Client: The target is a UspA domain-containing protein: MYKKILVAFDGSEPSRNALDHAVSIANKWKSELRILSVVPRVMMPVFPDEGFGAAPITAAQDMSDYQEKMKNIYAKSLQEAEEDIKEAFPDLKVSTYLMEGRPSGIIVEEAEKENADLIVIGSRGLGGITGWILGSTSRRVVESCTKPILVVKNPQ

My starting binder is a nanobody: QVQLQESGGGLVQAGGSLRLSCAASGSVLGIFYAGWYRQAPGKQRELVAHSFFDILIEYADSVKGRFTISRDNAKNTVYLQMNSLKPEDTAVYYCNALILLDTEYVGPYWGQGTQVTVSS

Where does it sit?

Consultant: It covers the target's helical face at Tyr66, Lys69, Met70 and Ile73. CDR3 runs along the target's Pro40 to Pro45 loop and reaches its Arg102 and Arg140. Numbering is sequential along each chain, not by an antibody scheme. All structures and outcomes here are computed, with none measured experimentally.

Client: In CDR1, Leu29 makes a backbone hydrogen bond with target Ile129. What about leucine 29 to phenylalanine?

Consultant: Predicted binding is reduced. The ring lies against target Ile129 and Trp132, but the hydrogen bond disappears, perhaps a poor trade in this setting.

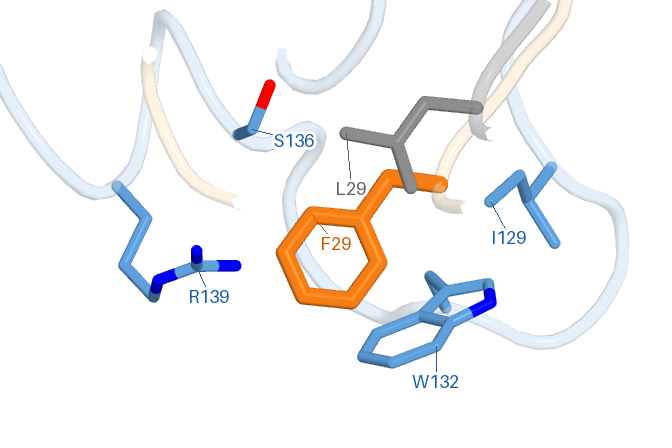
Leucine 29 to phenylalanine beside target Ile129 and Trp132, with the old side chain gray, the new orange and target residues blue. Only one of the repeated predictions is pictured each time, with dashes for its possible hydrogen bonds; the text counts only contacts that most of the models share.

Client: And tyrosine 109 to tryptophan, where CDR3 meets target Pro45?

Consultant: It ranks about the same, so tyrosine stays. Tryptophan also covers Pro45, suggesting the larger ring adds little.

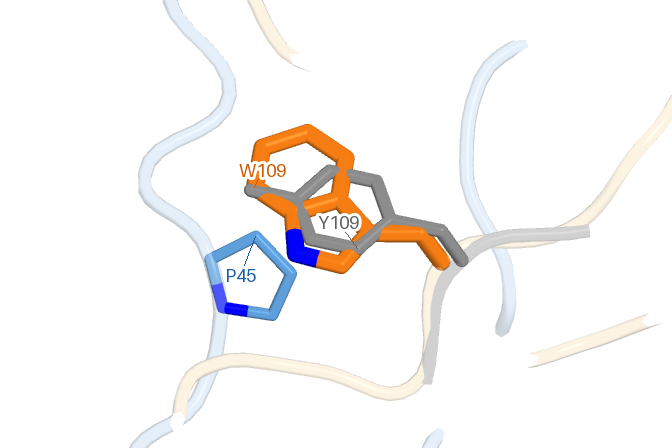
Tyrosine 109 to tryptophan beside target Pro45.

Client: CDR1's Tyr33 rests against target Tyr66. What does tyrosine 33 to arginine do?

Consultant: Computed binding drops sharply, and no reliable pose emerges. A flexible, charged side chain probably replaces the aromatic packing poorly.

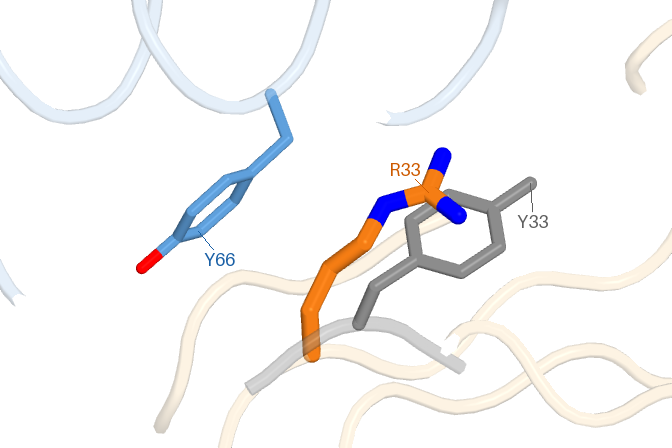
Tyrosine 33 to arginine beside target Tyr66.

Client: CDR3's Pro108 only grazes target Pro45, Phe47 and Met63. Proline 108 to methionine?

Consultant: Predicted binding is essentially unchanged. Methionine reaches target Met44 and Tyr66, but the binder shifts and loses salt bridges to target Lys69 and Arg140, possibly cancelling the gain.

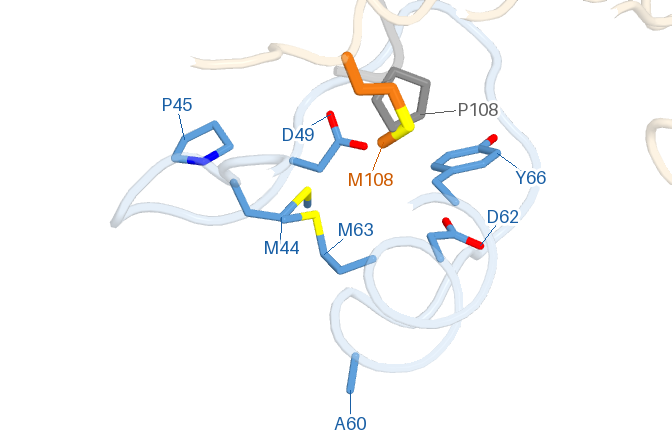
Proline 108 to methionine near target Met44, Pro45, Met63 and Tyr66.

Client: Suppose we combine phenylalanine 32 to leucine, tyrosine 105 to asparagine and valine 106 to alanine. CDR1's Phe32 touches target Met70, while the CDR3 pair contacts target Pro40, Met43, Pro45, Met70 and Leu126.

Consultant: That ranks far worse, with no dependable placement of the binder. Shrinking all three likely strips away hydrophobic packing, though no single substitution can be blamed.

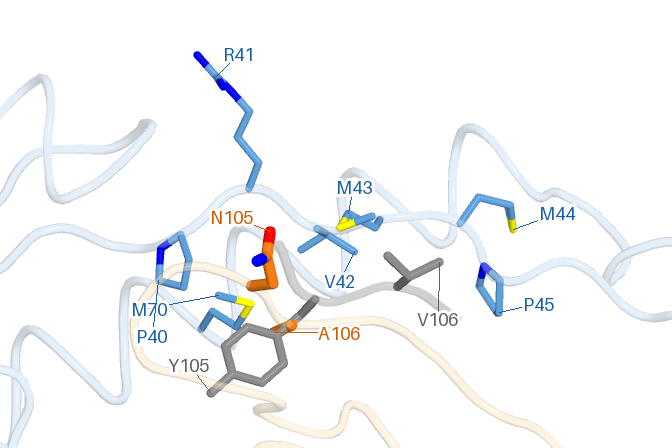
Tyrosine 105 to asparagine and valine 106 to alanine along target Pro40 to Pro45.

Client: CDR3's Asp102 forms salt bridges with target Arg102 and Arg140, plus a backbone hydrogen bond to Ser136. Aspartate 102 to alanine?

Consultant: Computed binding goes down. Alanine holds no lasting contact, and the lost polar interactions apparently go uncompensated.

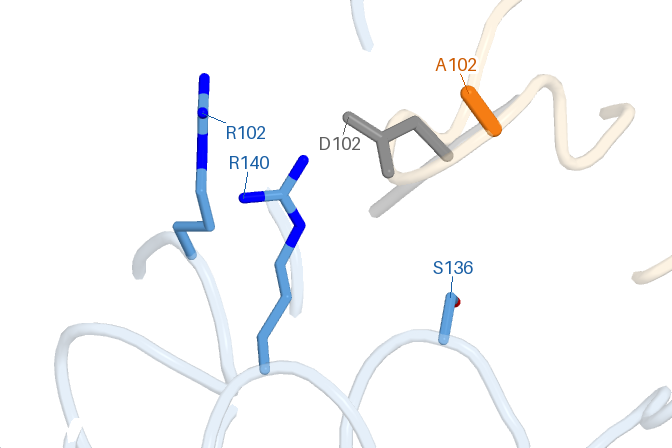
Aspartate 102 to alanine near target Arg102, Ser136 and Arg140.

Client: What about phenylalanine 52 to glycine, leucine 56 to phenylalanine and tyrosine 109 to phenylalanine? In CDR2, Phe52 covers target Tyr66, Lys69 and Ile73, and Leu56 brushes Lys69. Binder Tyr109 meets target Pro45.

Consultant: The combination ranks worse. The new rings contact target Ile73 and Pro45 respectively, but glycine hardly reaches the helix and the pose moves. Losing the ring at 52 is a plausible cause, though not isolated.

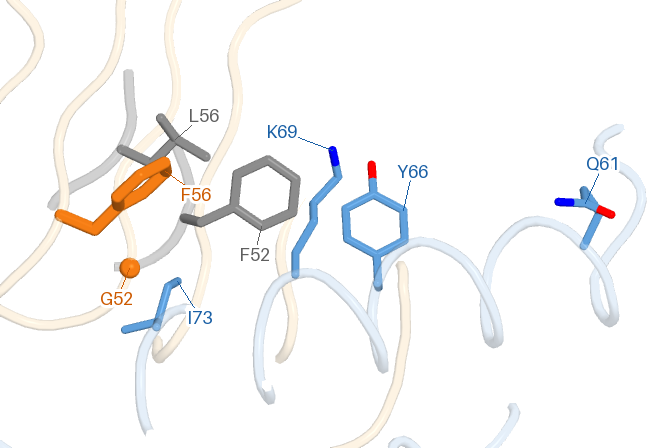
Phenylalanine 52 to glycine and leucine 56 to phenylalanine near target Tyr66, Lys69 and Ile73.

Client: Take leucine 29 to isoleucine, phenylalanine 32 to isoleucine and tyrosine 33 to aspartate. These CDR1 positions contact target Ile129, Met70 and Tyr66 respectively.

Consultant: Predicted binding is reduced. In a shifted pose, Asp33 hydrogen-bonds to target Tyr66, but neither isoleucine keeps a stable contact, which may outweigh that bond.

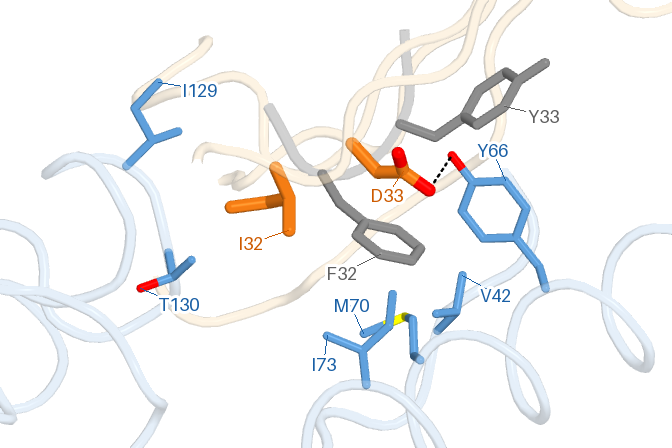
Phenylalanine 32 to isoleucine and tyrosine 33 to aspartate near target Tyr66 and Met70.

Client: CDR3's Thr103 hydrogen-bonds to target Arg102 and touches Ser136. How does threonine 103 to tyrosine fare?

Consultant: It ranks worse. Tyrosine lies against target Ser136, Arg139 and Arg140 but loses the hydrogen bond. Its bulk may displace the binder, since CDR1 contacts with target Tyr66 and Met70 also go.

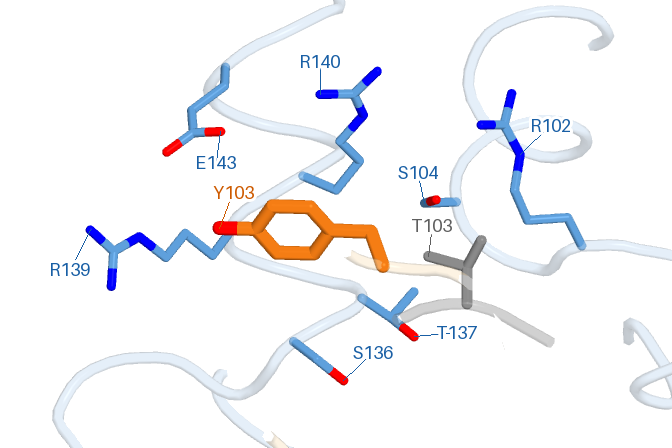
Threonine 103 to tyrosine near target Arg102, Ser136, Arg139 and Arg140.

Client: And tyrosine 33 to phenylalanine, at the contact with target Tyr66?

Consultant: Computed binding falls. The ring touches target Tyr66 and Lys69, but the pose shifts and binder Phe52 loses Lys69. The hydroxyl may help position the binder, although the contacts don't show how.

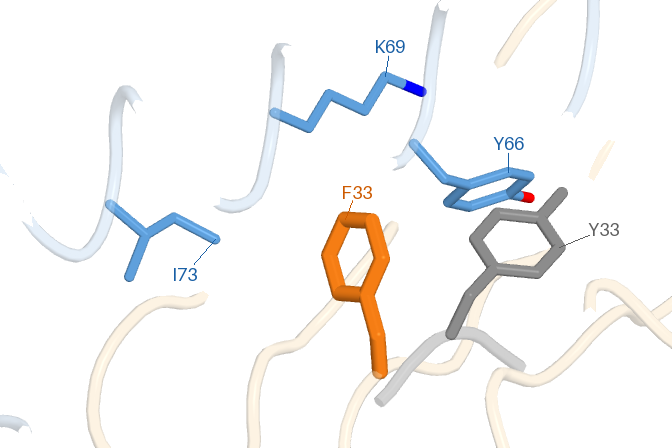
Tyrosine 33 to phenylalanine near target Tyr66 and Lys69.

Client: Consider leucine 29 to phenylalanine, aspartate 102 to proline and glycine 107 to glutamate. Leu29 and CDR3's Gly107 pair backbones with target Ile129 and Met43, while Asp102 engages target Arg102, Ser136 and Arg140.

Consultant: Predicted binding is improved, and this replaces the starting design as the incumbent. Phe29 keeps the backbone bond and touches target Ser136, Pro102's backbone bonds to target Arg140, and Glu107 lies against target Met43 and Pro45. Binder Glu104 moves onto target Arg102. Since Phe29 alone ranks worse, the gain probably depends on the other substitutions or the combined rearrangement.

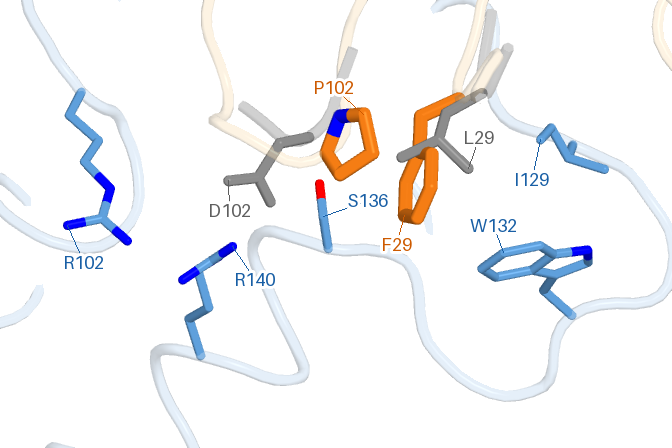
Leucine 29 to phenylalanine and aspartate 102 to proline near target Ile129, Ser136 and Arg140.

Client: With Phe29 now contacting target Ile129 and Ser136, what about phenylalanine 29 to aspartate?

Consultant: It ranks level with the incumbent, which stays. Aspartate hydrogen-bonds to Ser136 instead, so the ring seems dispensable.

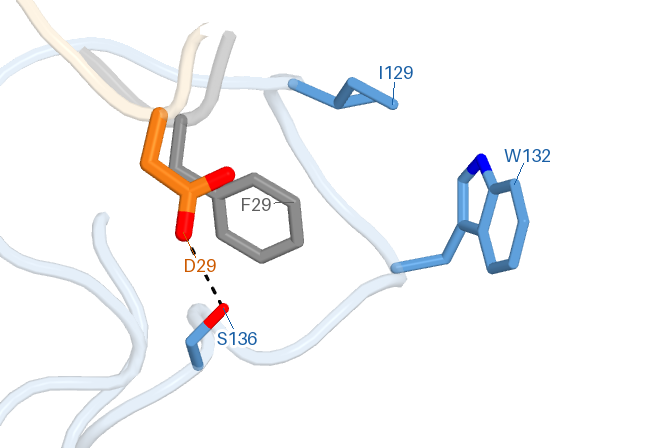
Phenylalanine 29 to aspartate near target Ile129 and Ser136.

Client: CDR2's Phe53 touches target Ile73, Tyr74 and Leu126. Phenylalanine 53 to threonine?

Consultant: Computed binding holds steady. Threonine retains only Leu126, suggesting the other contacts contribute little.

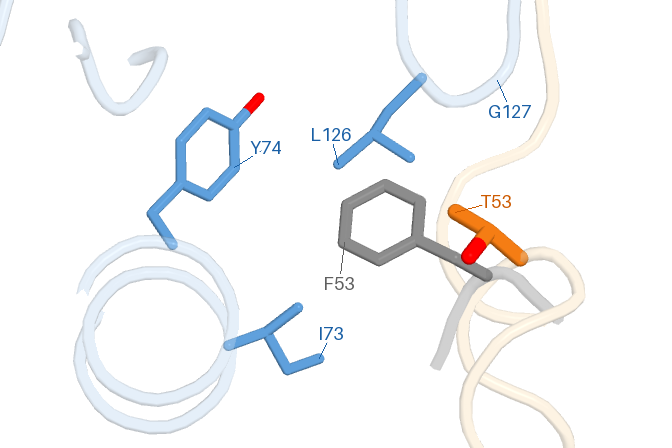
Phenylalanine 53 to threonine near target Ile73, Tyr74 and Leu126.

Client: CDR1's Ile31 shares a backbone hydrogen bond with target Gly127. What happens with isoleucine 31 to serine?

Consultant: This trial ranks worse. Serine scarcely reaches Gly127, and the pose changes. The branched side chain may help shape the loop.

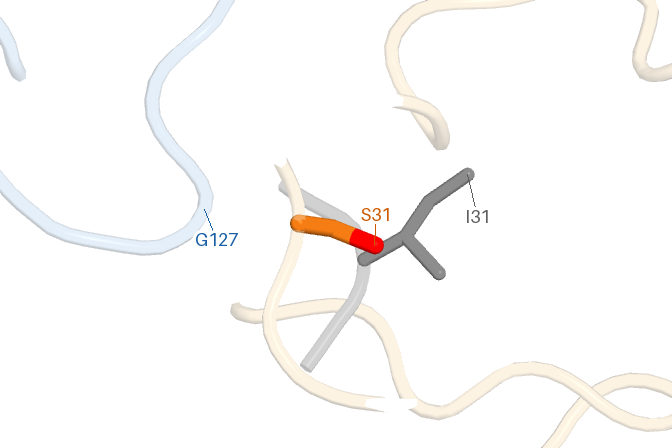
Isoleucine 31 to serine beside target Gly127.

Client: CDR3's Asn96 now hydrogen-bonds to target Tyr66. Asparagine 96 to leucine?

Consultant: Computed binding goes up, giving a new incumbent. Leucine only skims Tyr66, but binder Tyr37 now hydrogen-bonds to it and Phe52 rests against it. Binder Glu58 also regains its salt bridge with target Lys69. The benefit looks indirect.

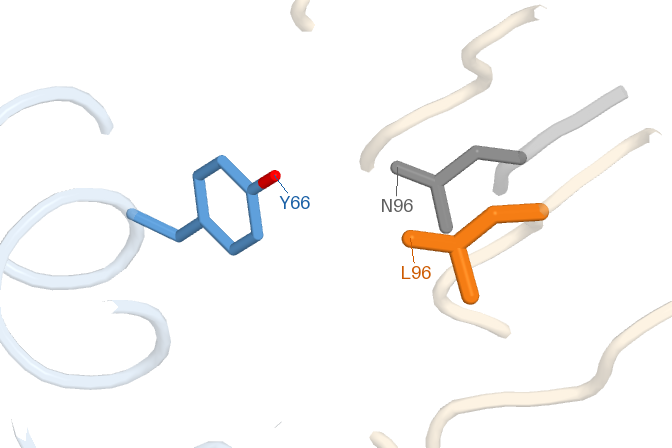
Asparagine 96 to leucine beside target Tyr66.

Client: What about phenylalanine 52 to tryptophan, where the ring covers target Tyr66, Lys69 and Ile73?

Consultant: It ranks better and becomes the incumbent. Tryptophan keeps those contacts and adds target Met70. Its broader ring probably covers the helix more fully, although some CDR1 contacts are lost.

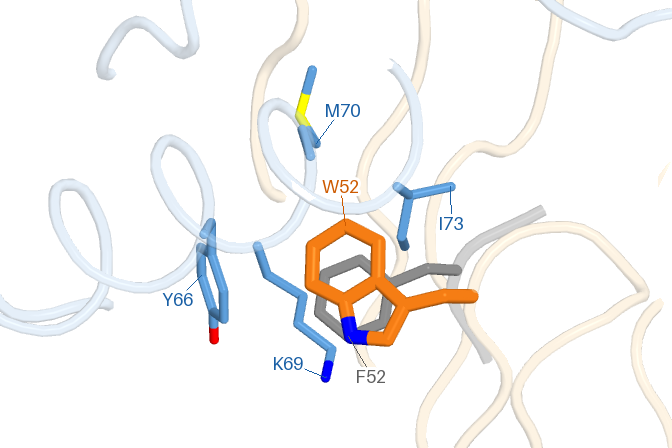
Phenylalanine 52 to tryptophan near target Tyr66, Lys69, Met70 and Ile73.

Client: Tyr105 now lies against target Arg41 and Met43. Tyrosine 105 to aspartate?

Consultant: Predicted binding is about unchanged, so tyrosine stays. Aspartate keeps Met43 and forms a salt bridge with target Arg102, but binder Glu104 loses its own bridge there, suggesting an even exchange.

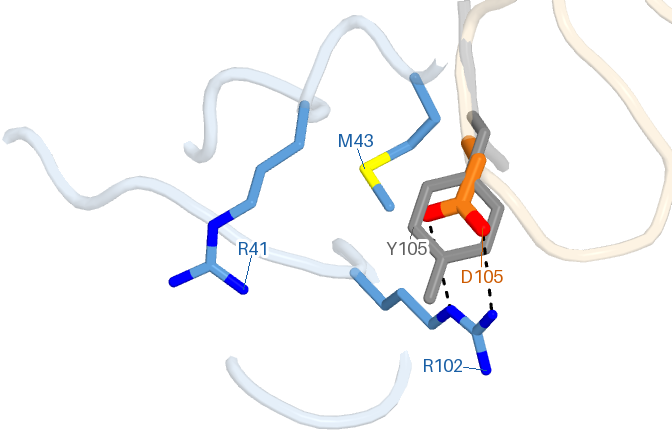
Tyrosine 105 to aspartate near target Arg41, Met43 and Arg102.

Client: Which design is best overall?

Consultant: The one carrying Phe29, Trp52, Leu96, Pro102 and Glu107. It ranks far better than the start, with a confidently predicted interface: QVQLQESGGGLVQAGGSLRLSCAASGSVFGIFYAGWYRQAPGKQRELVAHSWFDILIEYADSVKGRFTISRDNAKNTVYLQMNSLKPEDTAVYYCLALILLPTEYVEPYWGQGTQVTVSS

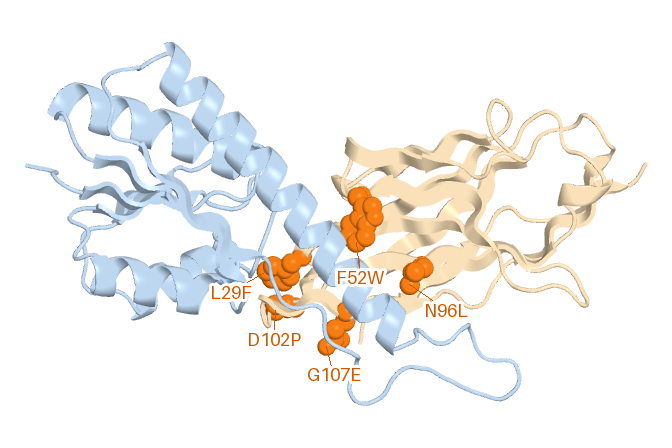
The final complex, with the target pale blue, the binder pale orange and substituted side chains as orange spheres.

Client: So what does this target want?

Consultant: The predictions favor a broad aromatic at binder position 52, against the target's Tyr66 to Ile73 helix, supported by Phe32 and Leu98. They prefer leucine to asparagine at 96, and tyrosine to the alternatives tried at 33.

In the final model, binder residues 105 to 109 follow the target's Pro40 to Pro45 loop, with Val106 supplying hydrophobic packing and backbone hydrogen bonds. Target Arg102 and Arg140 appear to want an acidic partner, first binder Asp102 and finally Glu104. Binder Pro102 and Glu107 are supported only as part of a combination.

Binder positions 29, 53 and 105 each tolerate a smaller polar residue in the improved designs. The predictions disfavor arginine at 33 and shrinking 32, 105 and 106 together most strongly, followed by changes such as serine at 31, tyrosine at 103 or removing the acid at 102 without compensation.